Designing a minibinder against intracellular septation protein A

The target is intracellular septation protein A from Gammaproteobacteria, or possibly one domain of it. Its binding site consists of an exposed strand edge, an adjacent helix and nearby loops.

Target sequence: MSTNMVVYINDSRRIEFDRGSSLPGQVRHRLEALDLELARGVELPQGRIDTPTTEQKAHFAIEQLLNQLTREAGDSAVASLWCAYVATRLPALAAIRVAETAEGFEVDLQFD

Starting 64-residue binder: MLAFDDLSDEEKERLIRRARAALRRLEAKYGGKGRFIRAYRRGEKPYAIVYYRTPDRTIIVYLR

This is the structural model for those sequences.
């Protein structure tokens, strides 16, 4: 069972979250606030979901994380917060691998 | 987010063709099942989204 979650973009490690470390209380509170905000509904590629499951909230969070990591003006603190959200809400997720291609990109979510 | 209906028929057909090709490649490589989710436009970039899943991985493909 992996204690870390790693985000790769084109095989390069971009972020690593250590599940073995304690979260600071301020971070834990911000993640709880995100839980409440997302519970009101999320917009996913398949459409609006008014009562999202934990997996659906995490899918939304992955999209936010990747938006911050792939754009030129991305915010590393925002990316780190979304990374912590995903890693804590999907404890079996070992890796998020993004492969960019000339025709688009793939997001490969690898579970233990 | 722009809806699938905002794409021309030519754009839709192109994206569906690419989505089917991506599904064939993933099924051949990993043996699982996938589905086309939707096509949409985000700014100037039309995309197809494919969802593909096996017991130990989920792959989401964004094809332009």
């Amino acid at each position: 069972m992996s204690t870390n979650m790693v985000v790769y973009i084109n095989d390069s490690r971009r972020i690593e979250f250590d599940r073995g470390s304690s979260l600071p209380g301020q971070v834990r509170h911000r993640l709880e606030a995100l839980d409440l905000e997302l519970a009101r509904g999320v917009e996913l590629p398949q459409g609006r979901i008014d009562t999202p499951t934990t997996e659906q909230k995490a899918h939304f969070a992955i999209e936010q994380l990747l938006n911050q990591l792939t754009r030129e003006a991305g915010d590393s603190a925002v990316a780190s917060l979304w990374c912590a959200y995903v890693a804590t809400r999907l404890p079996a997720l070992a890796a998020i691998r993004v492969a960019e291609t000339a025709e688009g990109f793939e997001v490969d979510l690898q579970f233990d | 987010m722009l809806a699938f209906d905002d794409l021309s028929d030519e754009e839709k057909e192109r994206l569906i063709r690419r989505a089917r090709a991506a599904l064939r490649r993933l099924e051949a490589k990993y043996g699982g099942k996938g589905r086309f989710i939707r096509a949409y436009r985000r700014g100037e970039k039309p995309y197809a989204i494919v969802y593909y899943r096996t017991p130990d991985r989920t792959i989401i493909v964004y094809l332009r």

Every structure and outcome here reflects a computed view of the interface, not a laboratory measurement.

The binder's third strand and its flanking loops pair with the target backbone from E103 to F111. Its other strands reach target P45, and its helix meets target E103. Below, target residues are always marked as such, and all others are the binder's. Each candidate is made from and compared with the working design, the best so far.

Problem: Is the T58W, I59N candidate predicted to bind worse than the starting design?

Solution: Yes, far worse. On the third strand, T58 lies against target L109 and I59 against target D108. The candidate has no reliable placement. Tryptophan may be too bulky, or asparagine may weaken the strand.

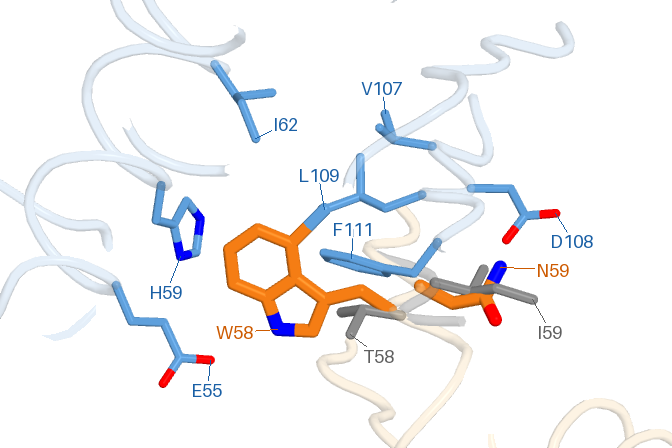
T58W and I59N near target D108 and L109, with old side chains gray, new ones orange and target residues blue. Here and below, any dashes link polar atoms that lie close in one sampled model; the discussion ignores those that don't recur across predictions.

Problem: If R57F and R64V are made, does predicted binding suffer?

Solution: Yes, severely. R57 forms a salt bridge with target D108, while R64 bonds to target E103 through the backbone. Phenylalanine cannot replace the charge, which may be why no convincing complex emerges.

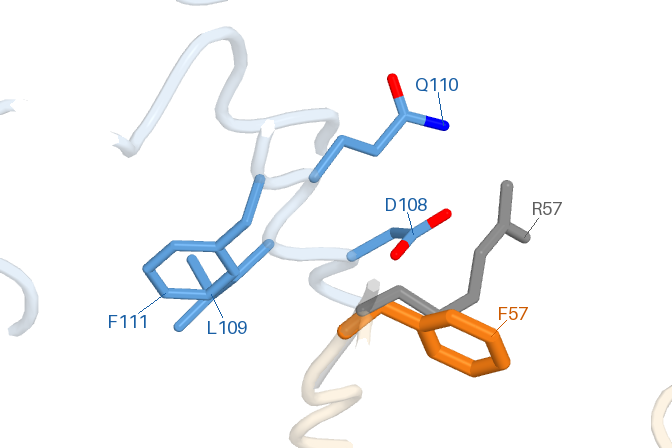
R57F beside target D108 and Q110.

Problem: After D56N and V61A, does modelled binding go down?

Solution: No, it goes up, and both edits stay. Loop residue 56 keeps its backbone hydrogen bond to target F111, and strand residue 61 still touches target E106. R25 gains a salt bridge to that glutamate, I59 also reaches it, and Y40 meets target P45. Shedding a negative charge may suit this acidic strand, and alanine may make room for its neighbors.

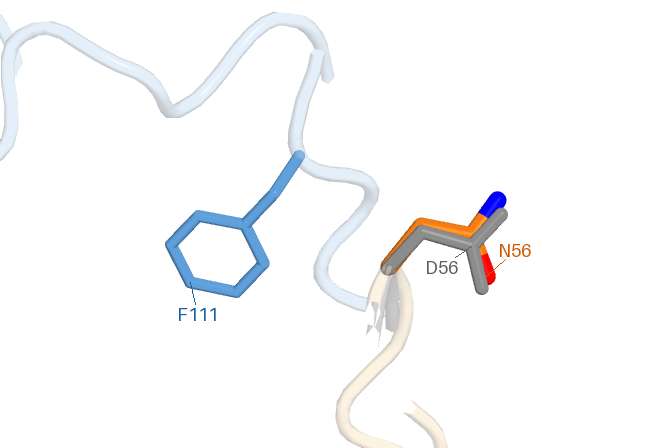
D56N beside target F111.

Problem: Gain, loss or no change from R57I and Y62K?

Solution: A large predicted loss. The edits remove the charge facing target D108 and the aromatic ring lying on target F105. With both ends of the third strand altered, the binder's position becomes uncertain.

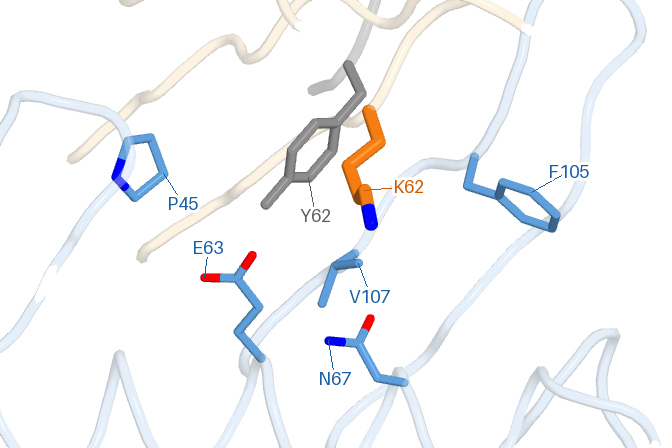
Y62K near target E63, F105 and V107.

Problem: Is the K29R, F36L, N56D, A61V candidate expected to bind worse than the working design?

Solution: Yes, worse. Positions 29 and 36 make no lasting contact before or after. The reversions at 56 and 61 keep their own contacts, but R25 loses a salt bridge to target E103 as R18 gains one, and Y40 leaves target P45. This supports the N56 and A61 pair without separating them.

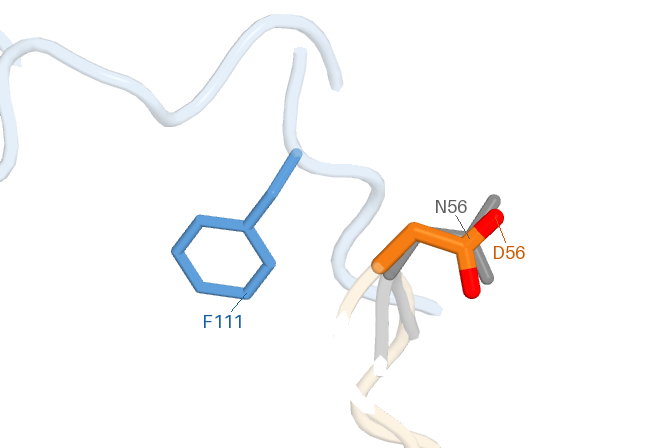
N56D beside target F111.

Problem: If I37L and R57Y are made, does computed binding suffer?

Solution: Yes, badly. I37 on the first strand touches target Q46, and R57 pairs with target D108. The candidate cannot be placed with confidence, and the missing arginine is again a suspect.

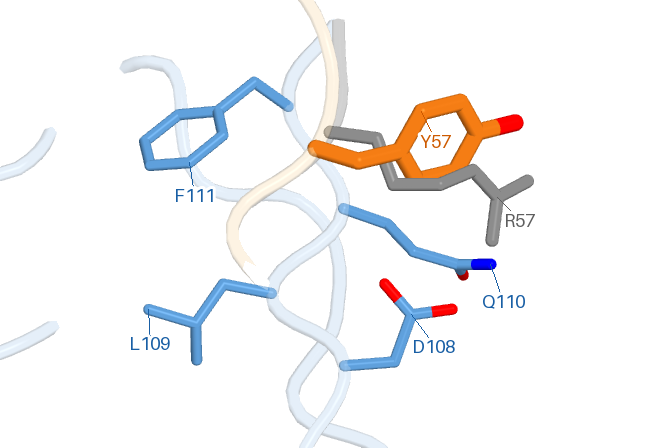
R57Y beside target D108 and Q110.

Problem: Does predicted binding fall after R57G and I60A?

Solution: Yes, steeply, leaving no dependable pose. Besides giving up the salt bridge to target D108, the candidate shortens the side chain resting on target H59. Glycine and alanine are also weak strand formers.

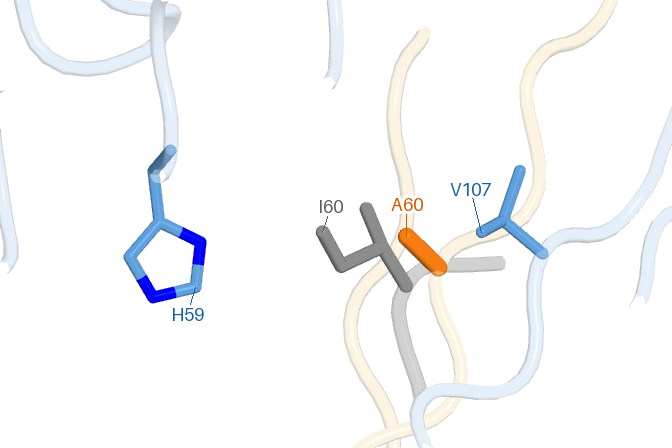
I60A near target H59 and V107.

Problem: Gain, loss or no change from D5E, R18L, E44R and A48G?

Solution: A predicted gain, and all four carry forward. On the helix, R18 only grazes target A102 and E103, whereas L18 settles against the latter. A22 joins it there and R25 reaches target T101, though A61 leaves target E106. Leucine may seat the helix better, but the other edits, despite lacking steady contacts, could act through the fold.

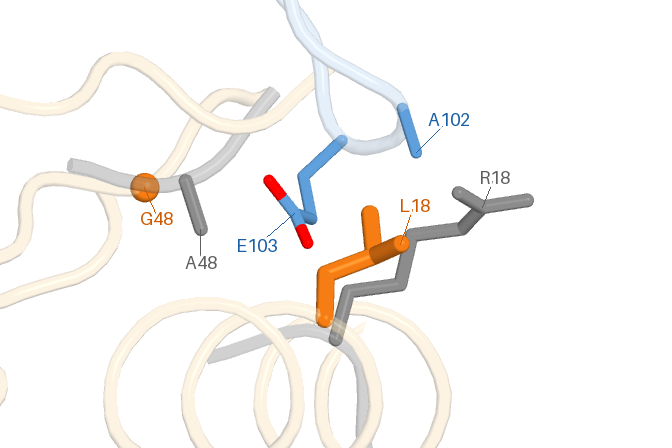
R18L and A48G, shown with target A102 and E103.

Problem: Is the N56D, I59V candidate a weaker binder in the model?

Solution: Yes, weaker. D56 retains the backbone bond to target F111, and V59 still touches target E106 and D108, but R53 loses a salt bridge to target E55. The restored negative charge or the smaller side chain could be responsible.

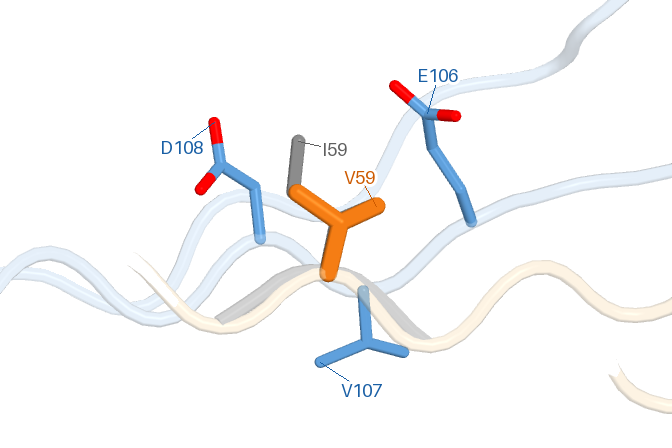
I59V beside target E106 and D108.

Problem: If the helix takes L18R and A21Y, does predicted binding suffer?

Solution: Yes, it suffers. Both positions still touch target E103, and new hydrogen bonds link R18 and R38 to the backbones of target A102 and Q46, respectively. These contacts do not explain the decline.

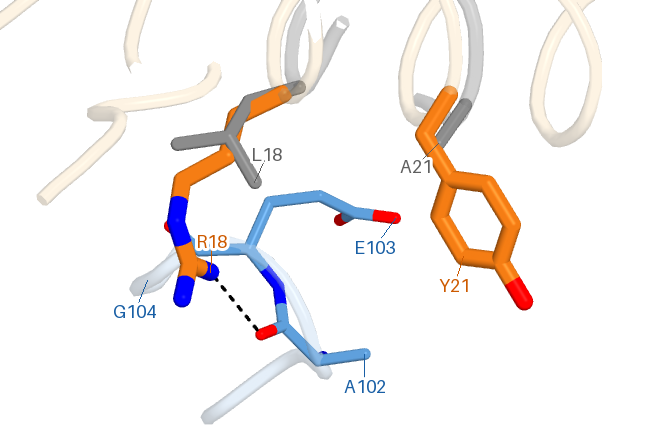
L18R and A21Y near target A102 and E103.

Problem: After Y40F and T58L, does computed binding go down?

Solution: No, it rises, and both edits join the working design. F40 rests on target P45, which Y40 had only been brushing. L58 keeps the backbone bond and packing with target L109. Elsewhere, R38 gains a hydrogen bond to the backbone of target Q46, while R57 loses its packing on target D108. Both edits remove a hydroxyl beside a nonpolar partner, plausibly improving the match.

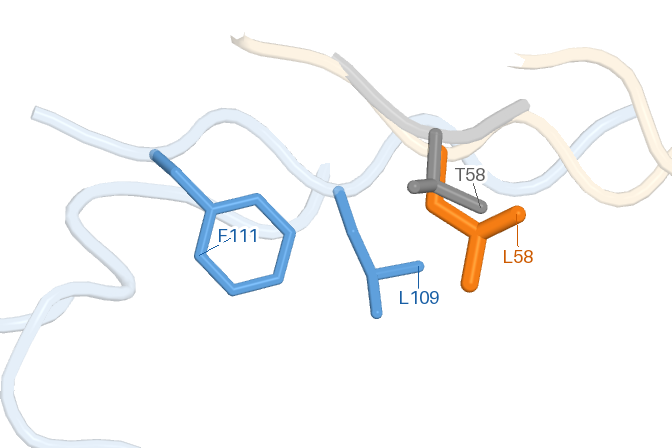
T58L beside target L109 and F111.

Problem: Gain, loss or no change from F40R, N56D, L58A and I60A?

Solution: A large predicted loss, with no trustworthy pose. The candidate puts a charge beside target P45, trims the side chains on target L109 and H59, and restores the loop aspartate. Lost hydrophobic packing probably contributes.

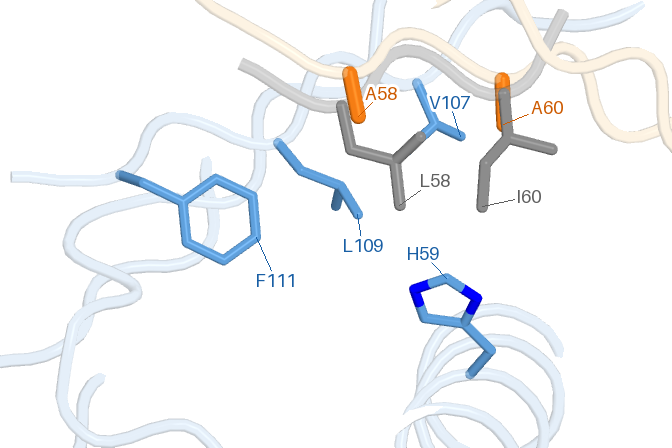
L58A and I60A near target H59, V107 and L109.

Problem: Is the R25V, L63G candidate predicted to bind worse than the working design?

Solution: Yes, far worse, and its placement is unresolved. R25 reaches from the helix to touch target T101 and form salt bridges with target E103 and E106. Valine has neither that reach nor that charge. L63 hardly meets the target, but glycine there may loosen the strand.

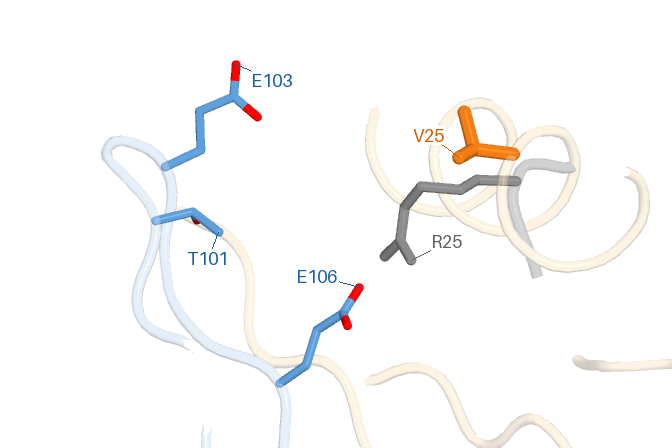
R25V near target T101, E103 and E106.

Problem: If I49V and L58T are made, does modelled binding suffer?

Solution: Yes, it does. Position 49 on the second strand still touches target P45, and position 58 still holds target L109, but R38 loses its bond to target Q46. The smaller side chains may cover these nonpolar partners less well.

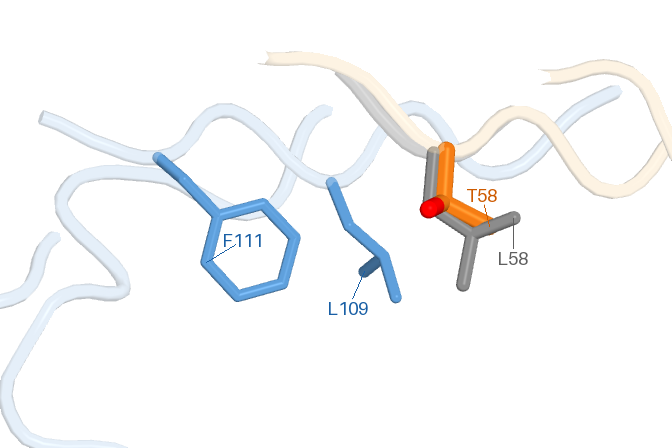
L58T beside target L109 and F111.

Problem: Does predicted binding drop after A22Y, R42K, I59M and R64G?

Solution: Yes, sharply. A22 touches target E103, whereas Y22 hydrogen bonds to target E106, which loses its contacts with R25 and residue 59. R25 also leaves target T101, and F40 leaves target P45. G64 keeps its backbone bond, and position 42 has little contact to lose. Tyrosine may be displacing R25, though no edit is isolated.

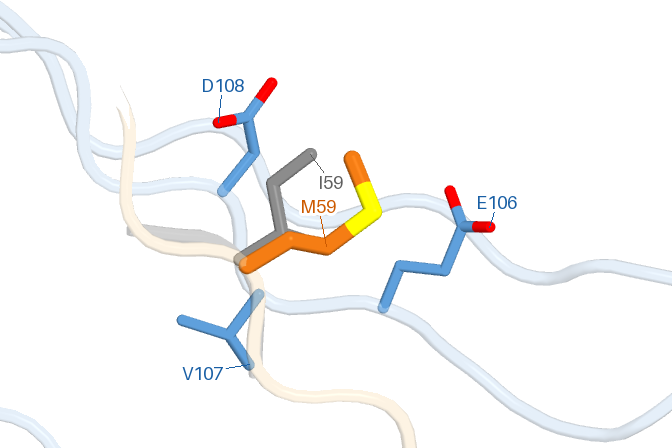
I59M beside target E106 and D108.

Problem: Gain, loss or no change from A22V and L58T?

Solution: A predicted loss. Both positions keep their partners, but R25 slips off target T101 and Y62 loses a hydrogen bond to target H59. A second decline involving T58 strengthens the case for leucine, although V22 may contribute.

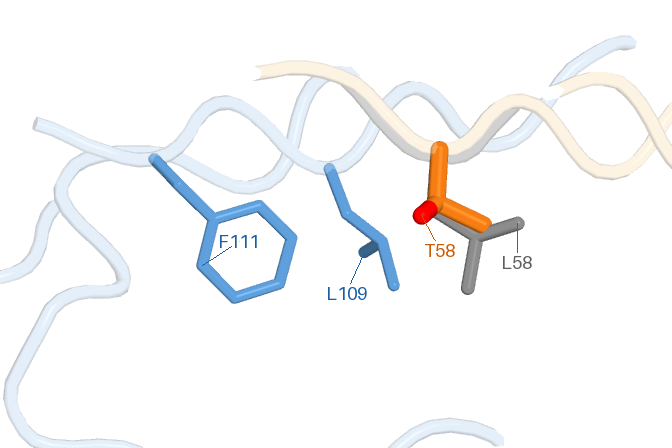
L58T with target L109 and F111.

Problem: Is the F40L, Y51V candidate expected to bind worse?

Solution: Yes, far worse, with no reliable complex to inspect. F40 covers target P45, while Y51 on the second strand hydrogen bonds to target Q46 and H59 and leans on that histidine. The edits remove both rings, and valine's side chain cannot form those bonds.

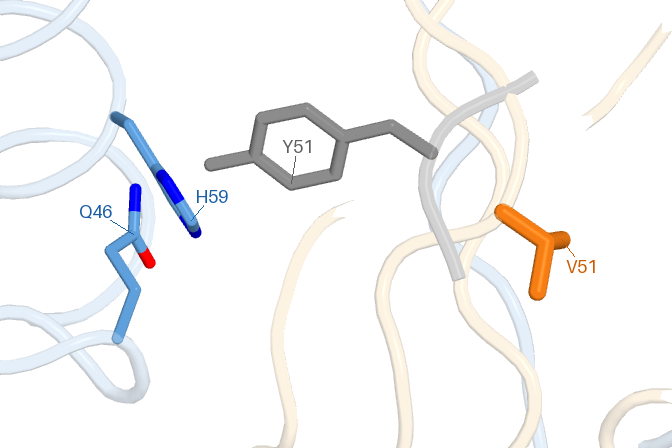
Y51V laid onto the earlier design's pose, near target Q46 and H59.

The best design overall is the one completed by Y40F and T58L, which also carries D5E, R18L, E44R, A48G, D56N and V61A. It is predicted to bind far better than the start, with a confidently modelled interface.

Final sequence: MLAFEDLSDEEKERLIRLARAALRRLEAKYGGKGRFIRAFRRGRKPYGIVYYRTPNRLIIAYLR

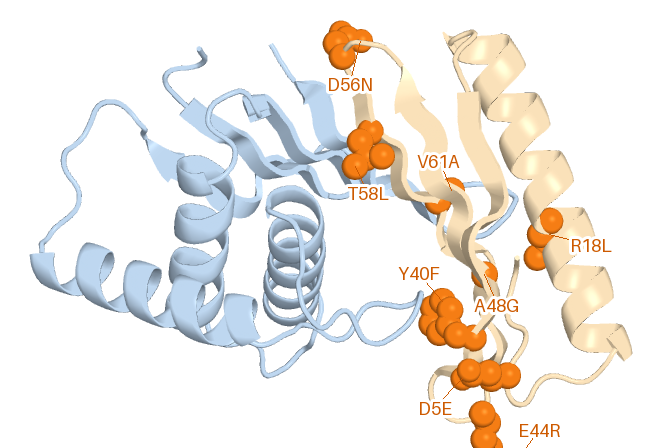
The final complex, with the target pale blue, the binder pale orange and side chains that differ from the start as orange spheres.

The predictions favor a binder strand paired along target E103 to F111. Since edits always come in groups, preferences at single positions are inferences. Along this stretch, they point to neutral N56, positive R57 facing target D108, leucine at 58 against target L109, isoleucines at 59 and 60, a small A61, and aromatic Y62 over target F105 and V107.

Around the strand, they favor nonpolar F40 and I49 on target P45, Y51 bonding to target Q46 and H59, and a helix offering L18, a small A22 and positive R25 to the patch around target E103 and E106. They disfavor replacing R25 or R57, restoring aspartate at 56, crowding positions 22 or 58 with large rings, trimming the hydrophobic contacts, and putting glycine in the pairing strand.